The target is a RES domain-containing protein from Pectobacteriaceae, or possibly one domain of it. Its binding site combines helix, strand and loop residues, and the binder is a 91-residue minibinder.

Target sequence: MRLYRITKAVWLEAFSGQTGVSFLHGARFNQPNTPVLYFSETPAVAMLEMGNYLPSPQLLPASYRLGVYELPDDVPQESITLDMLPEDWQCYPFMPDVQALGSRCLNAGRSLVIWVPTSTVKPFGSMRNALINPLHPALSQLRLIEAIPDFYSHRLFNPVGH

Starting binder sequence: MKSIDKLAEALSKAEVSYSDGRIRIKAPNGKILLESGNPNVPYNFTEEEAEELIRLAKAYAKNPTLETLKPVIEALDKAGPDISDVERALD

Backbone model:
């Protein structure tokens, strides 16, 4: 299987899950101090989610890459599905109940990959992100296979009125 | 509002402090927005670079355009953080 992440070139192979603000403060699916890596199922989801942070693709610094990663299809994996989530799971700021569920799944150590719905693409559950457990024994099978610069089309998403 | 806009606004009101061997950029409520020298968050900037980032963020706050935002983003990138990580610190 392939997984995708947009980050700075220097972070593409930082797999400890303990080198980011998401570890220190938590994110949607983890409490503070839970080791985790966030990946997208497709490059399109990763590219759309960057739109939550930046008003235009033209502002993305040249240091950023679209990371293409590979895992065997048979690695231990599970899913957090919409029926396991509270009604407002997609809200910001993040919900403590959603963070706790993600951290429980990670800390159980059953799976390398925990599939989660993306909050960015409707209908919800149509597209996924992956939580990677950096403490799982199968982490050594995660490989960066490509680091793509300049991955936004130059015609993509220009804000109206500037 | 995008996360980078929220960060730039917070930085425009921030101040630089030096404590425990670390250079910190703090919001008015005392929350650390960025710090240099934390081994878990390898951001690397000098006091002069921290002051420049704040100066650029103030220029953006005064005239919010993509032209005034771009220098803030480039200075933030040089300082080390991934943009997606810094939003979470604003909670």
């Amino acid at each position: 299987m392939r997984l995708y992440r947009i980050t700075k070139a220097v972070w593409l192979e930082a797999f400890s899950g303990q080198t980011g603000v998401s570890f220190l403060h938590g994110a949607r699916f983890n409490q503070p101090n839970t080791p985790v890596l966030y990946f997208s199922e497709t490059p399109a989801v990763a590219m759309l989610e960057m739109g939550n942070y930046l008003p235009s693709p033209q502002l993305l610094p040249a240091s950023y890459r679209l990371g293409v990663y590979e895992l065997p299809d048979d690695v231990p994996q599970e899913s957090i599905t919409l029926d396991m989530l509270p009604e407002d799971w997609q809200c910001y700021p993040f919900m403590p109940d959603v963070q706790a569920l993600g951290s429980r799944c990670l800390n159980a150590g059953r799976s390398l990959v925990i599939w989660v719905p993306t909050s960015t693409v409707k209908p919800f559950g149509s597209m996924r992100n992956a939580l990677i457990n950096p403490l799982h024994p199968a982490l050594s099978q995660l490989r960066l296979i490509e680091a793509i610069p300049d991955f936004y089309s130059h015609r993509l998403f220009n804000p109206v009125g500037h | 509002m995008k996360s980078i806009d929220k960060l730039a606004e917070a930085l425009s009101k921030a101040e630089v402090s030096y404590s425990d061997g670390r250079i910190r950029i703090k919001a008015p409520n005392g929350k650390i927005l960025l710090e240099s020298g934390n081994p878990n968050v390898p951001y690397n900037f000098t006091e002069e670079e921290a002051e420049e980032l704040i100066r650029l963020a103030k220029a953006y706050a005064k005239n919010p355009t993509l032209e005034t935002l771009k220098p803030v983003i480039e200075a933030l990138d040089k300082a080390g953080p991934d943009i997606s990580d810094v939003e979470r610190a604003l909670d």

The site includes a largely nonpolar patch (target Y53, L54, P55, L59 and P61) and polar groups on target T7, K8, S63 and Y64. All structures and binding changes described here are computed predictions, with no measurement to confirm them. Each mutant is built on and compared with the reference, the best design so far. Residues belong to the binder unless assigned to the target.

## Mutant 1: K2->F

Judged against the starting reference, the K2->F mutant's predicted hold on the target is neither firmer nor looser. Phenylalanine gives up lysine's hydrogen bond to the target G51 backbone and its contact with target N52, but still lies against target G51, L54 and P55. Nonpolar contact may offset the lost bond. K2 stays.

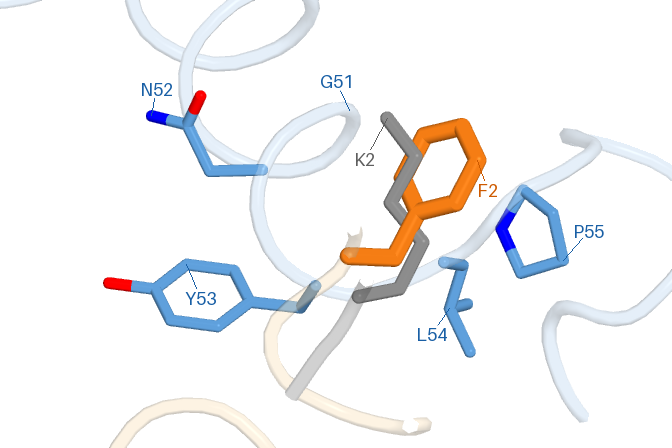
K2->F, with the old side chain in gray, the new one in orange and target G51 to P55 in blue. Only one of the repeated predictions is pictured each time, with dashes for its possible hydrogen bonds; only those that persist from model to model count as bonds in the text.

## Mutant 2: S3->W

S3->W is expected to leave the binder about as able to bind. Tryptophan still touches target Y53 but loses serine's hydrogen bonds to target N52, while neighboring I4 loses its backbone bond to target Y53. The contacts do not show why this is tolerated. S3 stays.

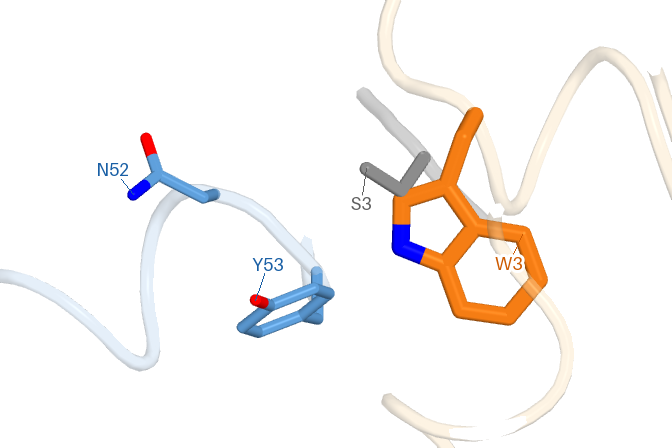
S3->W beside target N52 and Y53.

## Mutant 3: K70->L, D77->L, S84->F

Modelled with the target, the mutant carrying K70->L, D77->L and S84->F appears a far weaker binder and is discarded. It cannot be placed reliably, so its contacts are unknown. In the reference, K70 touches target L59 and S84 touches target Y53, while D77, in helix 3, forms a salt bridge with target K8 and a hydrogen bond with target S63. Leucine's side chain can make neither, a plausible but unisolated cause.

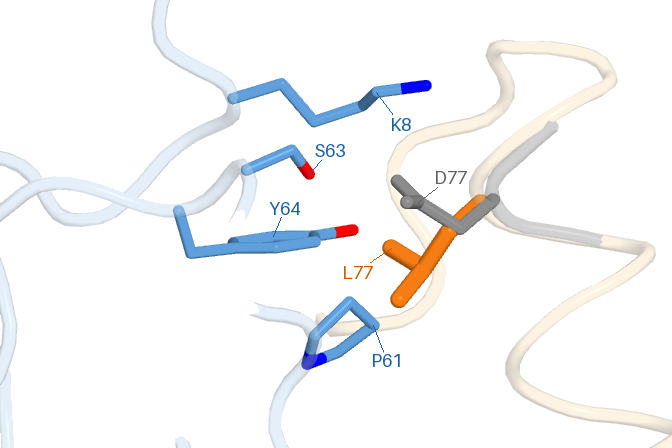
D77->L laid onto the reference pose, with target K8, P61, S63 and Y64.

## Mutant 4: S84->K, E87->H

There is reason to expect that S84->K with E87->H makes binding stronger. At loop position 84, serine touches only target Y53, whereas the longer lysine also reaches target M50 and hydrogen-bonds to the target I6 backbone. H87 only grazes target Y92, losing glutamate's hydrogen bond to it. Lysine's reach may outweigh that loss, although the mutations are not tested separately. Both enter the reference.

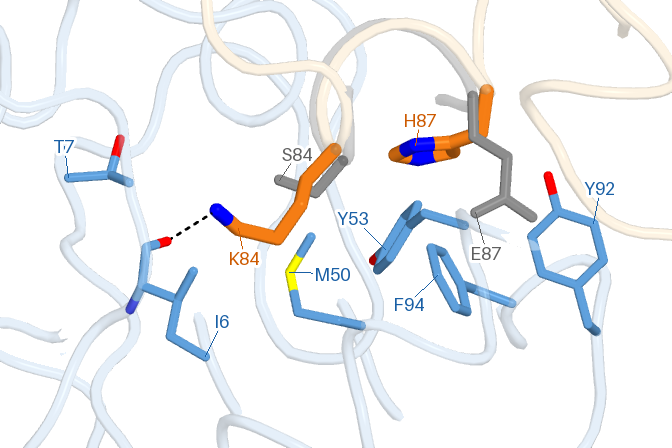
S84->K and E87->H with target I6, M50, Y53 and Y92.

## Mutant 5: N40->L

Bearing N40->L, the binder is predicted to bind less strongly. Either side chain at this loop position rests against target L24, so leucine gains no new partner. Elsewhere, I4 loses its backbone bond to target Y53 and its contact with target L54, suggesting a shift in how the binder sits. The mutation is dropped.

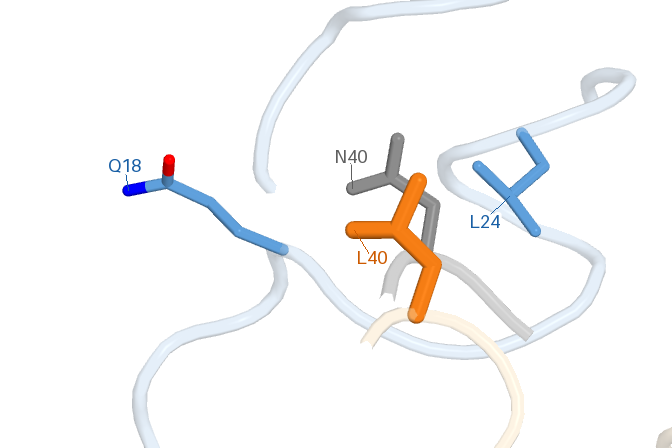
N40->L near target Q18 and L24.

## Mutant 6: K84->Y, V86->A, D91->N

Introducing K84->Y, V86->A and D91->N decreases predicted affinity. Tyrosine keeps contact with target M50 and Y53 but lacks lysine's bond to the target I6 backbone. Position 86 has no steady contact in either form, and position 91 loses a faint one with target Y92. The missing hydrogen bond may be responsible, though the other mutations could contribute. None is kept.

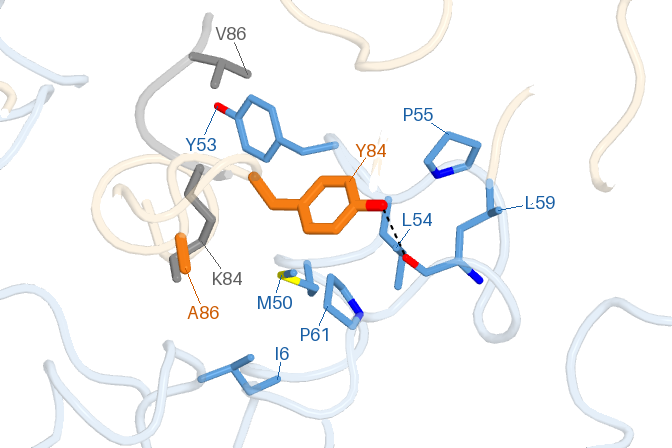
K84->Y and V86->A with target I6, M50 and Y53.

## Mutant 7: L66->G

Relative to the reference, the L66->G mutant's computed hold is essentially unchanged. Leucine, in helix 3, meets target S56, L59 and P159, while glycine only skims target L59. These leucine contacts therefore seem to contribute little. The reference retains L66.

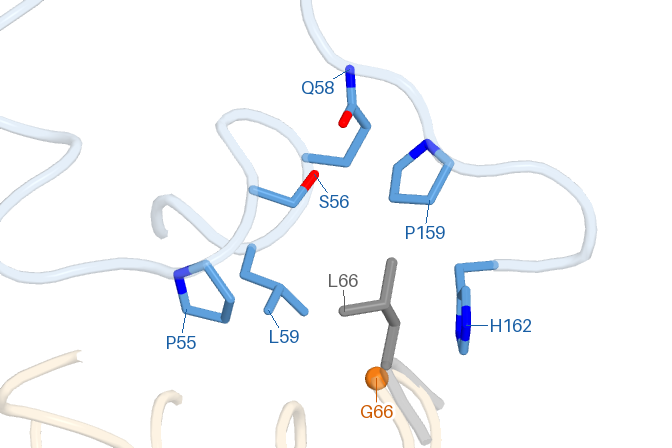
L66->G facing target S56, L59 and P159.

## Mutant 8: I83->Y

I83->Y is expected to leave the binder less able to bind. Tyrosine preserves this loop residue's contacts with target M50, L54 and Y64 and adds target Y53. However, K2 loses its contact with target Y53 and I4 its backbone bond there, so the larger ring may displace the binder's N-terminus. I83 stays.

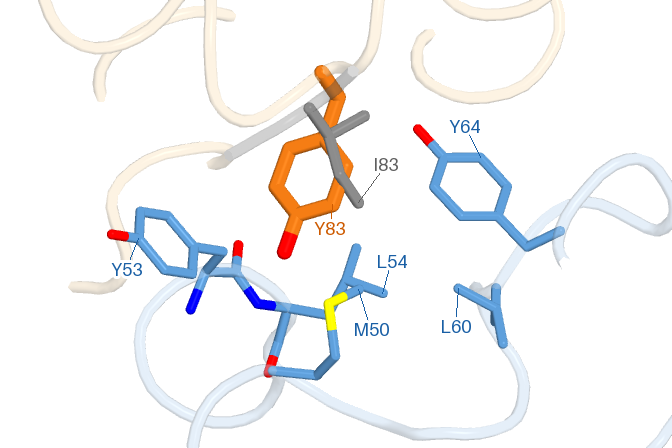
I83->Y among target M50, Y53, L54 and Y64.

## Mutant 9: N40->V

Modelled in the complex, the N40->V mutant appears a stronger binder and becomes the reference. Valine keeps asparagine's contact with target L24, adds target T19 and forms a backbone-to-backbone hydrogen bond with target G20, which V41 and D85 now also touch. Since leucine here is predicted to weaken binding, valine's compact, beta-branched shape probably matters more than hydrophobicity alone.

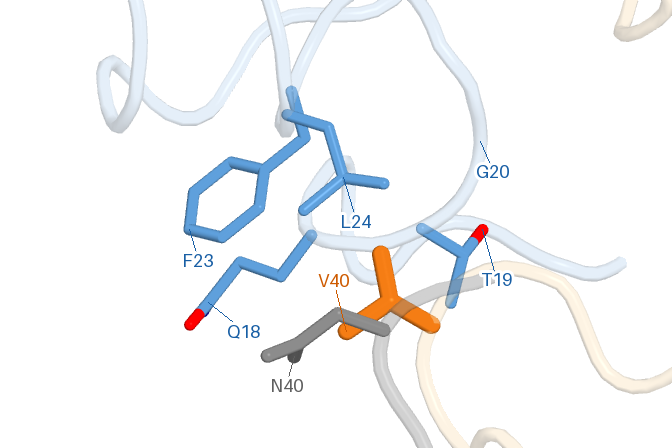
N40->V against target T19, G20 and L24.

## Mutant 10: A27->K, E51->R, I73->V

Together, A27->K, E51->R and I73->V are expected to make binding stronger. Positions 27 (loop) and 51 (helix 2) have no steady target contact before or after. In helix 3, the smaller V73 keeps target P61 and exchanges target L59 for L54. The N-terminus also engages further, with K2 touching target N52, S3 bonding to its backbone and D5 reaching target P55. Valine may allow closer seating, though the added positive charge could also matter. All three are carried forward.

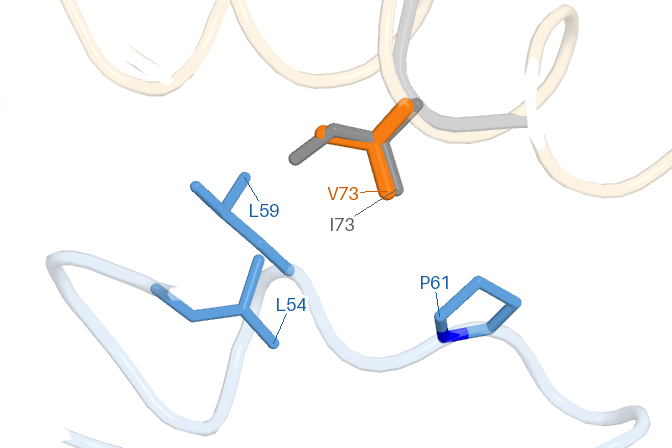
I73->V with target L54, L59 and P61.

## Mutant 11: K2->I, V41->L, K70->T

With K2->I, V41->L and K70->T, the binder is predicted to bind less strongly. K2 runs along target G51 to P55 and bonds to the G51 backbone, whereas isoleucine merely brushes target N52 and Y53. The short T70 nearly loses target L59. L41 adds contact with target L24, apparently too little to compensate. The reference stands.

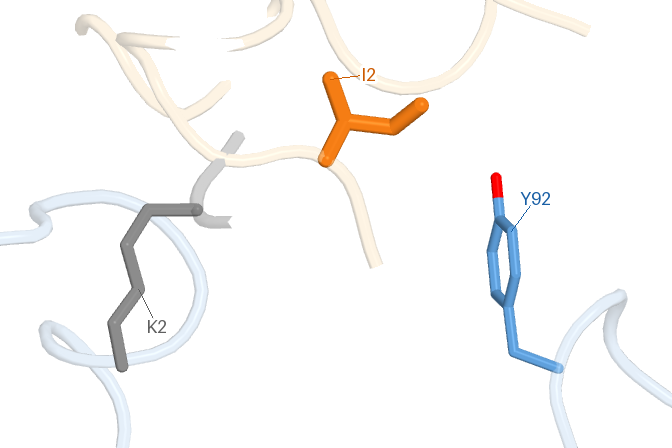
K2->I with the old binder laid onto the new pose, shown with target Y92.

## Mutant 12: P81->I, D85->N

Introducing P81->I and D85->N lowers computed affinity. Position 81 touches the target only lightly in either form, and N85 keeps aspartate's bond to the target V21 backbone but loses target G20. Nearby, G80 loses its backbone bonds to target K8 and W11. Proline may hold this loop in shape, although the lost charge at position 85 could also count. Neither mutation is kept.

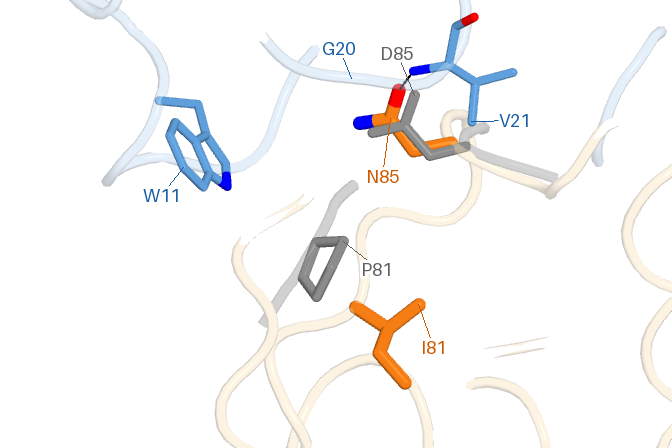
P81->I and D85->N near target W11, G20 and V21.

## Mutant 13: V73->I, P81->M

Judged against the reference, the mutant with V73->I and P81->M has a looser predicted hold and is set aside. Isoleucine moves back from target L54 to L59, and the K2 and S3 interactions with target N52 disappear. M81 gains a backbone bond to target K8, which proline only grazes. This reversal supports a role for valine in mutant 10, but removing the proline confounds the comparison.

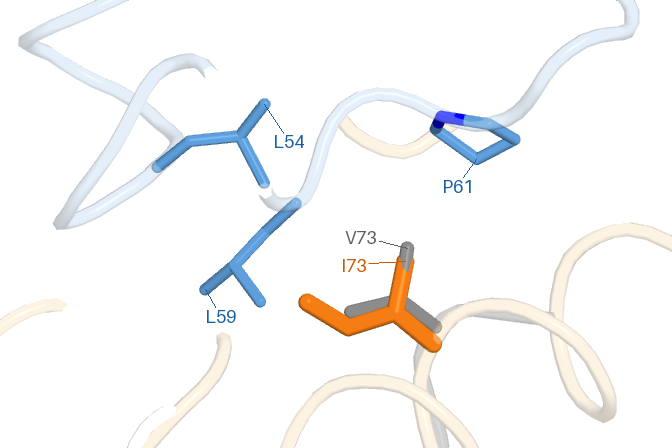
V73->I with target L54, L59 and P61.

## Mutant 14: L66->I

L66->I is predicted to leave the binder about as able to bind. Isoleucine retains contact with target L59 but not with target S56 or H162. As with glycine, the result suggests a tolerant position. L66 stays.

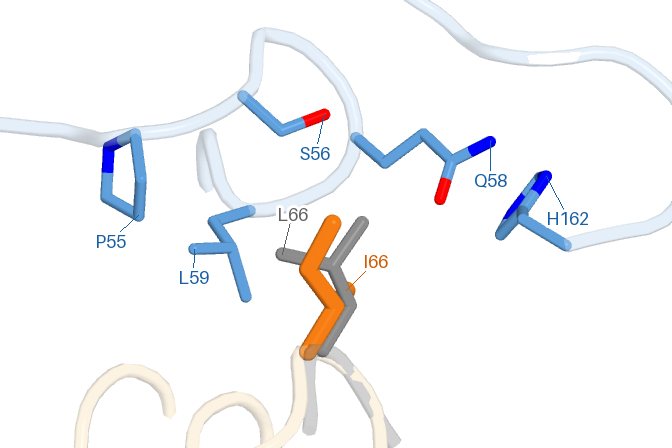
L66->I facing target S56, L59 and H162.

## Mutant 15: K2->R, D5->F, D77->W

Modelled with the target, the mutant combining K2->R, D5->F and D77->W seems a much weaker binder and is discarded. No dependable binding arrangement emerges. Tryptophan cannot replace the D77 salt bridge to target K8 and may crowd target P61. The other mutations could also disturb the N-terminal contacts along target G51 to P55.

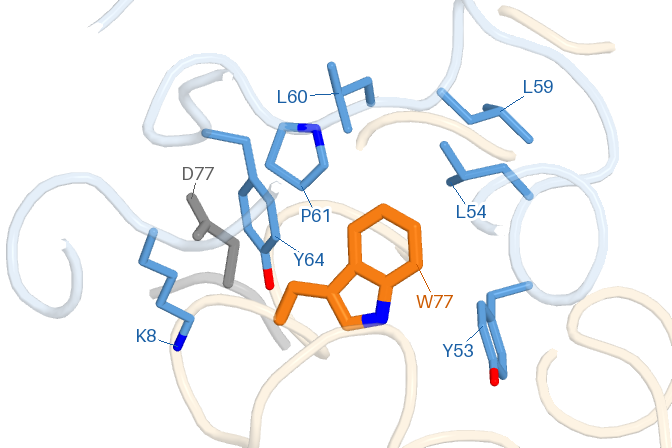
D77->W with target K8, L59, P61 and Y64.

## Mutant 16: I4->L, L69->K, D77->E

There is reason to expect that I4->L, L69->K and D77->E together make binding far weaker. The mutant's placement is uncertain, so only the old contacts offer clues. Position 4 changes shape against target Y53 and L54, and lysine brings a charge where L69 meets nonpolar target P55 and L59. Glutamate keeps aspartate's charge but may be too long to engage both target K8 and S63. Any of these could be responsible, and none is kept.

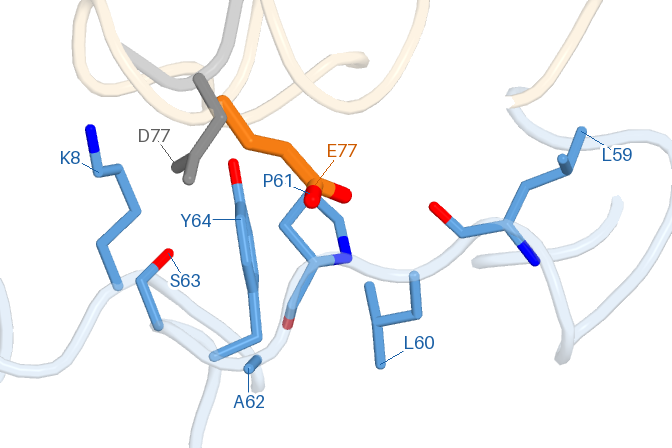
D77->E laid onto the reference pose, with target K8, P61 and S63.

## The best design and what the target favors

The best design is mutant 10, which carries A27->K, N40->V, E51->R, I73->V, S84->K and E87->H. It is predicted to bind far better than the starting binder, and its interface is modelled with confidence.

Final binder sequence: MKSIDKLAEALSKAEVSYSDGRIRIKKPNGKILLESGNPVVPYNFTEEEARELIRLAKAYAKNPTLETLKPVVEALDKAGPDIKDVHRALD

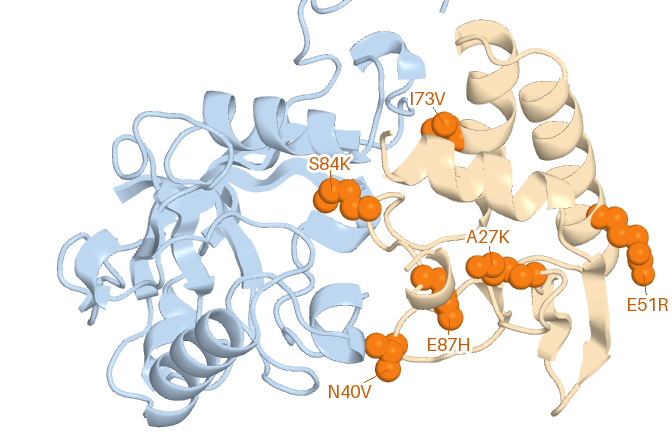
The final complex, with the target in pale blue, the binder in pale orange and side chains that differ from the start as orange spheres.

The predictions favor modestly sized aliphatic side chains on the target's nonpolar patch, supplied by I4, L69, V73 and I83, with the N-terminal backbone hydrogen-bonded to target N52 and Y53. They also favor valine at position 40 beside target T19, G20 and L24. Among polar residues, they point to lysine at 84, reaching the target I6 backbone, and aspartate at 77, engaging target K8 and S63. Every mutant that replaces D77 is predicted to bind far more weakly, although positions 4, 69, 73, 77 and 84 are only ever changed alongside others.

Position 66 appears tolerant, and aromatic residues at 2 or 3 bring no predicted gain. The predictions argue against leucine at 40 and tyrosine at 83 and, less directly, against replacing D77 or P81 or placing a charge at 69.